A minibinder for a KARI Rossmann domain protein

The target was a protein from Methanomicrobium annotated as containing the N-terminal Rossmann domain of ketol-acid reductoisomerase (KARI). The sequence used may represent a single domain.

Target sequence: MINRDVLSDYFAQNCGGRIAGVIGYGAEGAVCAECLRGAGINAVVGVRPGPSWERASTAGFEVYFISDAVAMSDIVLITHPPAIFEAIFPRFVRPFLRAGQELWFLDSNCLLLLHPDCPRRDEFALPEGVKIRIVGTDDFC

Starting binder, 77 residues: MLTLKEQLEKRRKEGYERFLREHKEELEELEKKMENNPKVSKAELKLFEKLQKKPNTKFFEAFMEFFFYLVDRIFGV

A model of the two together, with the target as the first chain:
Amino acid sequence: MINRDVLSDYFAQNCGGRIAGVIGYGAEGAVCAECLRGAGINAVVGVRPGPSWERASTAGFEVYFISDAVAMSDIVLITHPPAIFEAIFPRFVRPFLRAGQELWFLDSNCLLLLHPDCPRRDEFALPEGVKIRIVGTDDFC
Amino acid sequence: MLTLKEQLEKRRKEGYERFLREHKEELEELEKKMENNPKVSKAELKLFEKLQKKPNTKFFEAFMEFFFYLVDRIFGV
């Protein structure tokens, strides 16, 4: 994870005026949510019920089920490692994506599942008009 | 002008309505299989139909969890 001040500046430069959905609230998800808030970005947290829900709520974030957070957001920020991303994306993220949204990844290894040659390609195919970005970069993939 | 909370709820409702529209055929197929499946109670079928018709944020998460539960049970996914 890059420096918190650098991450907050990155979010301020790239997220302004839009709603960010932080999908996942582990150590890295919490840092992202905190940095978004510190940058003045409207953020919601998308998680399943459980300890992550409690921690995010106690930290003062608006917490929703993953699918709700996806539907609410302009920027869908995936903070999970690839294994968890693989489990949640086809069921809780992909069905609620819409044209004009951006899908951002903290862990670029998640992009291996989106590759055209991946055996599960159809489960991870994005709707038209959804752009992909790796956090920390200036360009879309 | 909408408040942030009002905007979030509007987007939640729109997302639910879009999901129902884009998956209409899949939902109809699931309902047909539920009607003829002895493992699915009449109460479960009624709940699914009610949740599907209520684009209300209080029931959206329940619908998604119930939808995937039924898909797993009926189709083995």

The site on the target combined a nonpolar surface (I19, V44, F65, M72, F92, P95 and F96) with acidic residues (E62, D68 and D74) and basic ones (R48, R91 and R98). The binder met it with its first and third helices. All structures and binding effects described here were computed, and none was measured. Each mutant carried one replacement and was compared with its parent, the best design up to that point.

(1) The L8K variant was predicted to bind the target less avidly than the parent. Leucine 8, in the binder's first helix, had rested against target I19, V44 and M72, whereas the lysine mutant could not be placed on the target with confidence. A charged amine probably suited this nonpolar patch poorly, since burying it costs hydration. Leucine was retained.

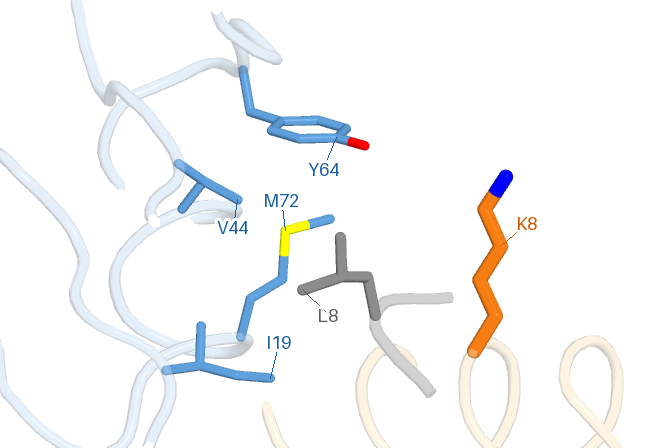
L8K overlaid on the parent's pose near target I19, V44, Y64 and M72, with the old side chain gray, the new one orange and target residues blue. Here and below, any dashes link polar atoms that lie close in one sampled model; the description keeps to bonds found in a majority of the models.

(2) The binder with Y16R far outbound the parent in the prediction. The tyrosine, in the first helix, had made no lasting contact, but the arginine formed a salt bridge with target D68. Binder R18 also left the like-charged target R98 and hydrogen-bonded to the backbone of target L97, while binder M64 gained contact with target F92. The new charge pair and these adjustments plausibly accounted for the gain. This mutant became the parent.

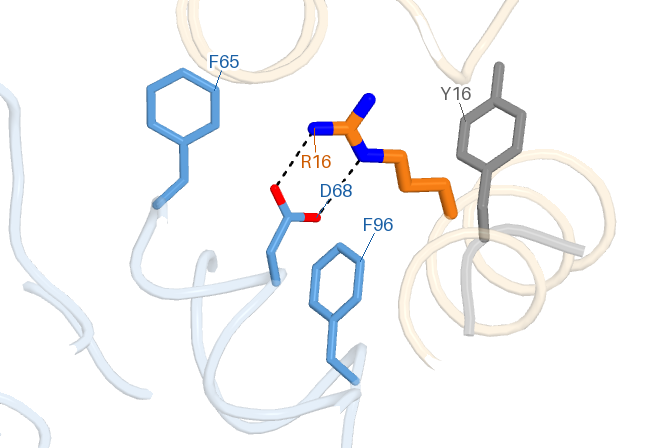
Y16R with target F65, D68 and F96.

(3) The computed effect of E65M on binding was favorable. The glutamate, in the third helix, had paired with target R48 and touched target F92, yet the methionine held no steady contact in this model. The contacts therefore did not explain the gain, although an uncharged side chain may have been easier to accommodate near the F92 ring. The replacement was carried forward with Y16R.

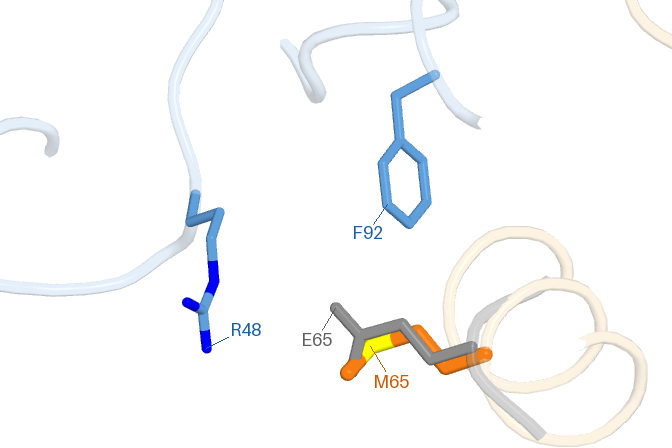
E65M with target R48 and F92.

(4) The T57R variant was expected to bind less tightly than the parent. Position 57 lay in a binder loop, and neither threonine nor arginine engaged the target consistently. The interface offered no explanation for the loss, and threonine stayed.

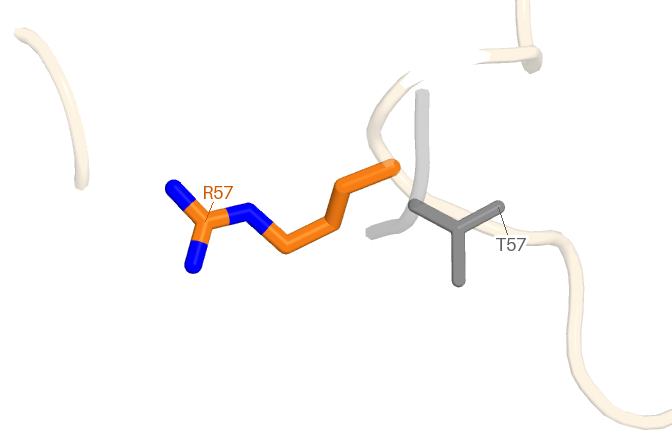
T57R, with no target residue near enough to be drawn.

(5) The binder with K5R roughly matched the parent in predicted affinity. The lysine, in the first helix, had formed a salt bridge with target E62, which the arginine did not maintain despite having the same charge. That bridge apparently contributed little, as is common for ion pairs exposed to water. The parent was unchanged.

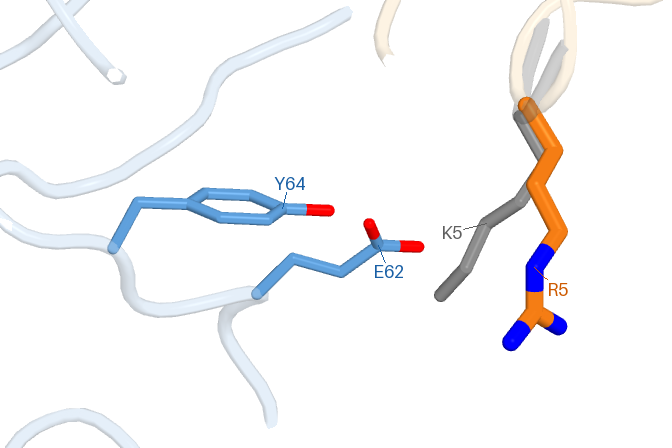
K5R with target E62 and Y64.

(6) The modelled effect of R16L on binding was strongly unfavorable. Leucine could not reproduce the salt bridge to target D68 and found no stable contact of its own. Binder R18 lost its hydrogen bond to target L97 and returned to target R98. Binder R12 paired with D68 instead, but this evidently did not compensate, and R16 was kept.

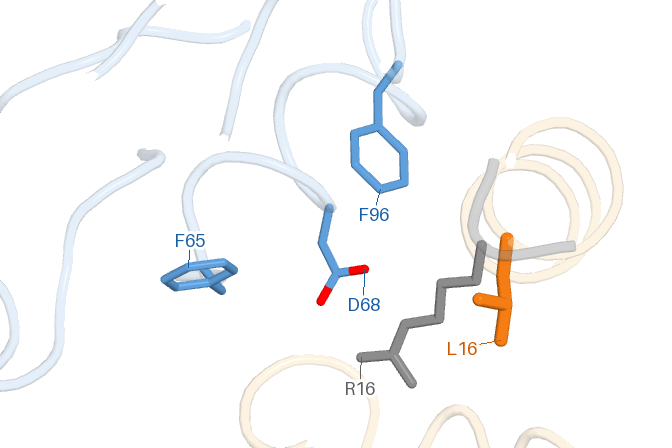
R16L with target F65, D68 and F96.

(7) The F19W variant was predicted to bind about as well as the parent. Tryptophan lay against target P95 and F96, as the phenylalanine had done from the first helix, while binder F60 lost contact with F96. The site appeared to accept a larger ring without rewarding it, so phenylalanine remained.

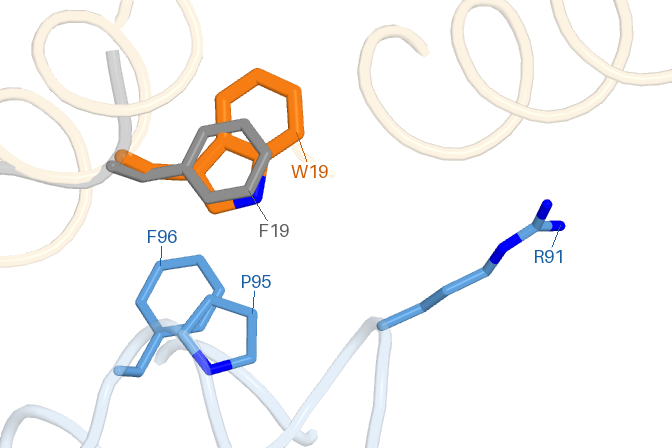
F19W with target R91, P95 and F96.

(8) The binder with F68E underperformed the parent in computed binding. The phenylalanine, in the third helix, had packed against target R91, whereas the glutamate bridged to target R48 and touched target F92. Binder H23 reached target P95, but binder F60 left target F96, and binder R18 exchanged its bond to target L97 for proximity to R98. The new salt bridge seemed a poor trade for the ring and these neighboring contacts. The replacement was dropped.

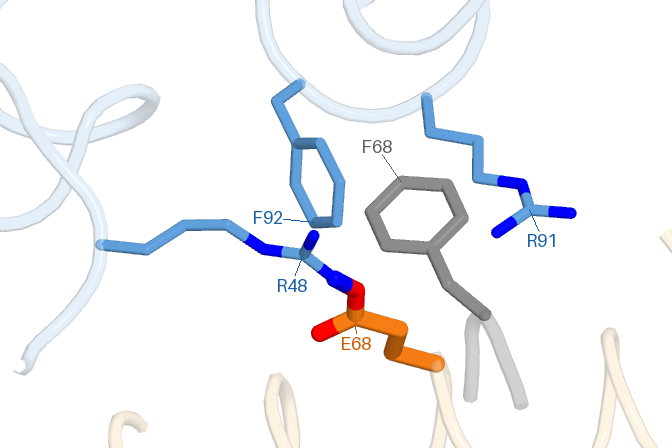
F68E with target R48, R91 and F92, the old binder overlaid on the new pose.

(9) For R16Y, the predicted effect on binding was a large loss. Restoring the original tyrosine removed the bridge to target D68 and put no steady contact in its place. Binder R18 again moved from target L97 to R98, although binder H23 gained contact with target P95. The advantage of arginine thus persisted with M65 present, and the parent stood.

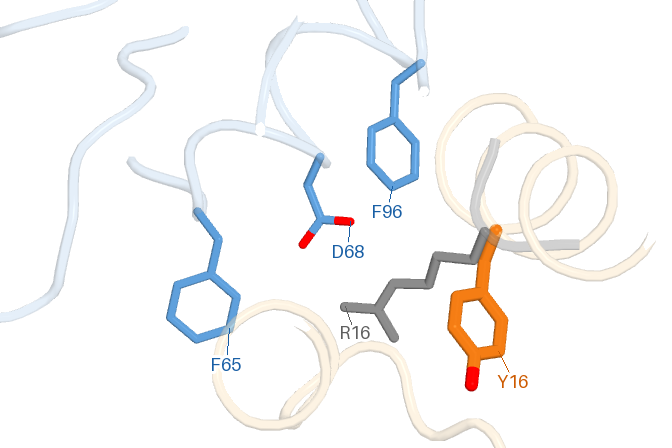
R16Y with target F65, D68 and F96.

(10) The R11F variant was expected to bind far less avidly than the parent. The arginine, in the first helix, had packed against target M72, hydrogen-bonded to its backbone and formed a salt bridge with target D74, despite lying near target R98. The mutant gave no reliable model of the complex. Phenylalanine offered nonpolar bulk but neither a charge nor a hydrogen-bond donor, which probably explained the loss. Arginine was retained.

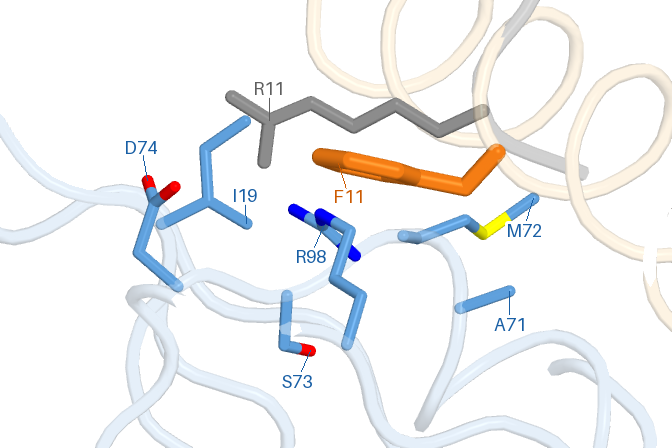
R11F overlaid on the parent's pose, with target I19, A71, M72, S73, D74 and R98.

(11) The binder with F19Y came out about level with the parent in modelled affinity. Tyrosine preserved the packing against target P95 and F96, and binder M64 gained contact with target F65. As with tryptophan, the aromatic ring seemed sufficient, and the added hydroxyl brought no evident benefit. The parent was kept.

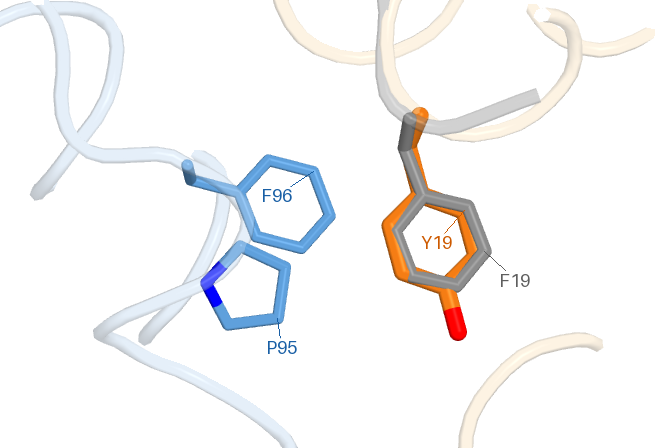
F19Y with target P95 and F96.

(12) The computed effect of G15E on binding was highly unfavorable. The glycine, in the first helix, had only grazed target A71 and F96, and with glutamate the binder's position on the target became uncertain. The helix probably approached too closely here to admit a long, charged side chain, though this mutant could not separate size from charge. Glycine stayed.

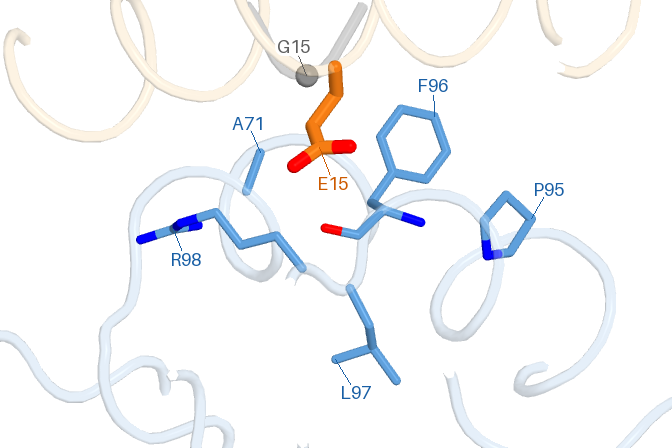
G15E overlaid on the parent's pose, with target A71, P95, F96, L97 and R98.

(13) The E61V variant was predicted to bind more weakly than the parent. Both side chains packed against target F65 from the third helix, so the contacts did not account for the difference. Valine, which branches close to the backbone, may have suited the helix less well. Glutamate was retained.

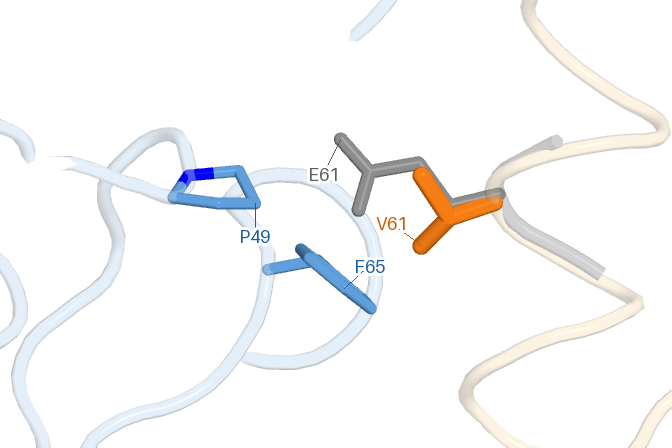
E61V with target P49 and F65.

(14) The binder with F68Y was computed to outbind the parent. Tyrosine kept the packing against target R91, extended it to target F92 and added a hydrogen bond to the R91 backbone. Unlike the glutamate tried here, it supplied a polar group without giving up the ring, which was the likely source of the gain. This mutant, which also carried Y16R and E65M, became the parent.

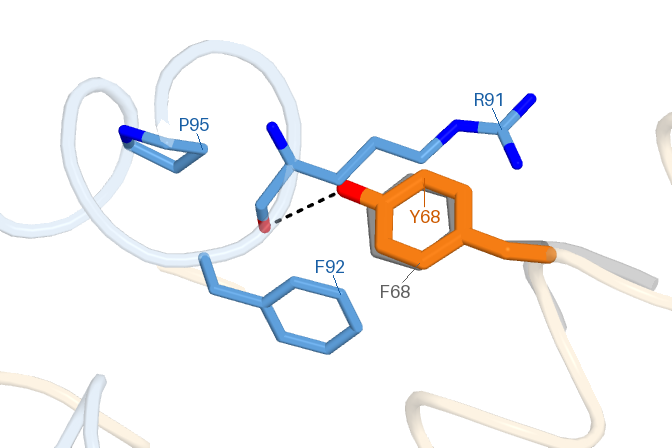
F68Y with target R91, F92 and P95.

(15) The predicted effect of T57R, now made in the new parent, was again unfavorable. Neither side chain at this loop position held a contact with the target, although binder R12 gained a salt bridge with target D68. The cause remained unclear and may have lain in the loop's own conformation. Threonine was kept.

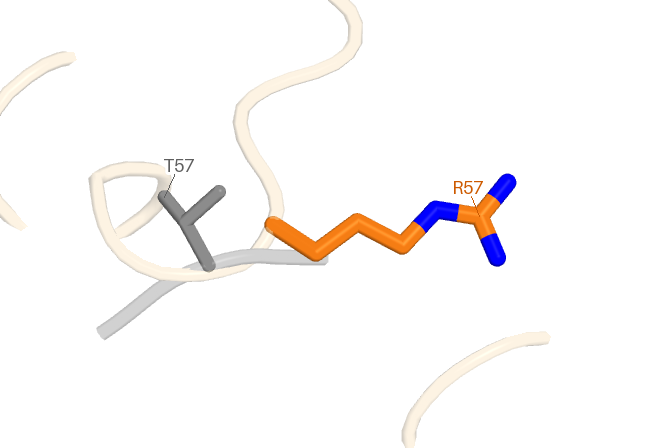
T57R in the Y68 parent, with no target residue close enough to be shown.

(16) The R16V variant was expected to bind much less tightly than the parent. Valine merely brushed target F96 and could not pair with target D68. Binder R18 once more lost its bond to target L97 and lay near R98. Leucine, tyrosine and valine differed in shape but shared this pattern, suggesting that the long, positively charged side chain was what mattered. R16 remained.

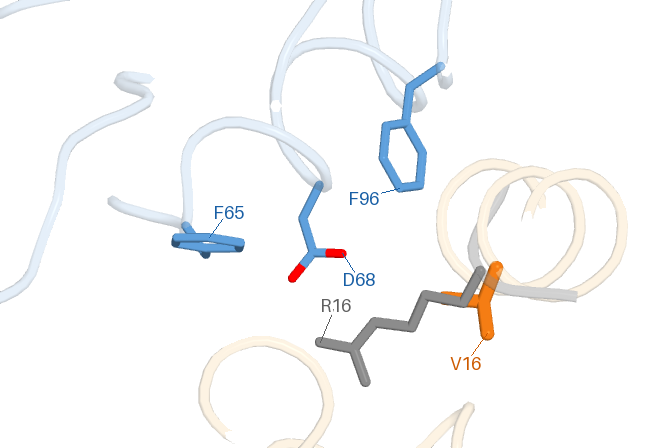
R16V with target F65, D68 and F96.

(17) The binder with R11N fell far below the parent in predicted binding, and no dependable pose was obtained. Asparagine could donate hydrogen bonds, but it was neutral and probably too short to reproduce the arginine's contacts with target M72 and D74. Together with R11F, this suggested that neither polarity nor bulk alone was enough. The replacement was not adopted.

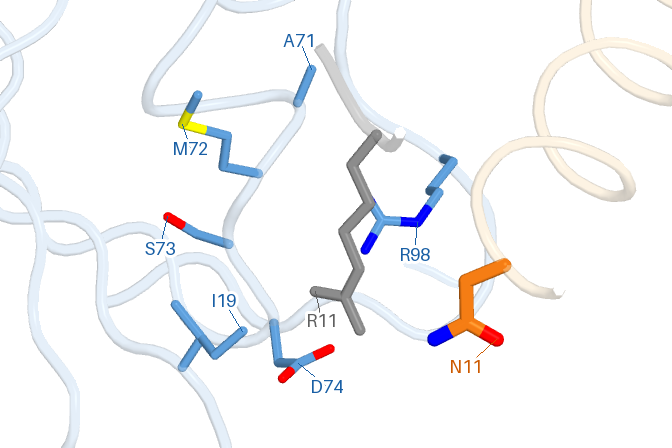
R11N overlaid on the parent's pose, with target I19, A71, M72, S73, D74 and R98.

(18) The modelled effect of F19A on binding was a large decrease. Alanine still touched target P95 and F96, but binder M64 lost contact with target F92, and binder R18 settled against target R98. Since all the aromatic residues tried here had performed alike, a methyl group probably covered too little of this surface. Phenylalanine was retained.

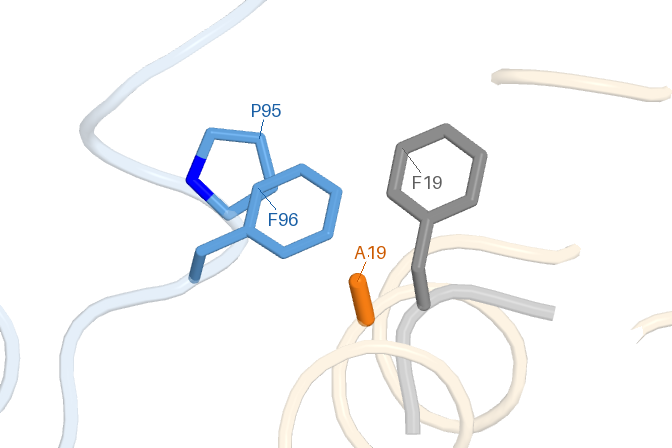
F19A with target P95 and F96.

The best design overall was mutant 14, which combined Y16R, E65M and F68Y. It was predicted to bind far better than the starting design, and its interface was modelled with confidence. In that model, binder M65 packed against target F92, and binder R18 hydrogen-bonded to the backbone of target P95, F96 and L97.

Final sequence: MLTLKEQLEKRRKEGRERFLREHKEELEELEKKMENNPKVSKAELKLFEKLQKKPNTKFFEAFMMFFYYLVDRIFGV

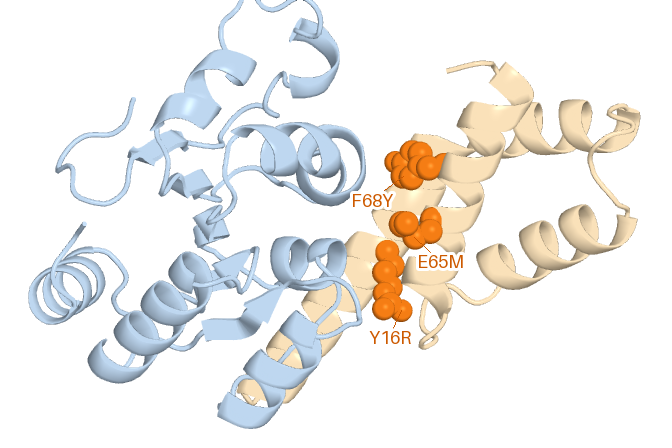
The whole final complex, with the target pale blue, the binder pale orange and the side chains that differ from the start as orange spheres.

The predictions favored a binder whose first helix presented arginine at position 11, for target D74 and the M72 backbone, and at position 16, for target D68. The same helix called for a nonpolar side chain at 8, against target I19, V44 and M72, glycine at the close approach of 15, and an aromatic ring at 19, over target P95 and F96. In the third helix, the models preferred tyrosine at 68, against target R91 and F92, methionine over glutamate at 65, and glutamate over valine at 61. Position 5 accepted either lysine or arginine.

The changes to avoid, by the same predictions, were uncharged residues at binder positions 11 and 16, lysine at 8, glutamate at 15, loss of the ring at 19 or 68, and arginine at loop position 57. Salt bridges to target R48 and E62 appeared dispensable, whereas the arginines facing target D68 and D74 appeared central to the interface.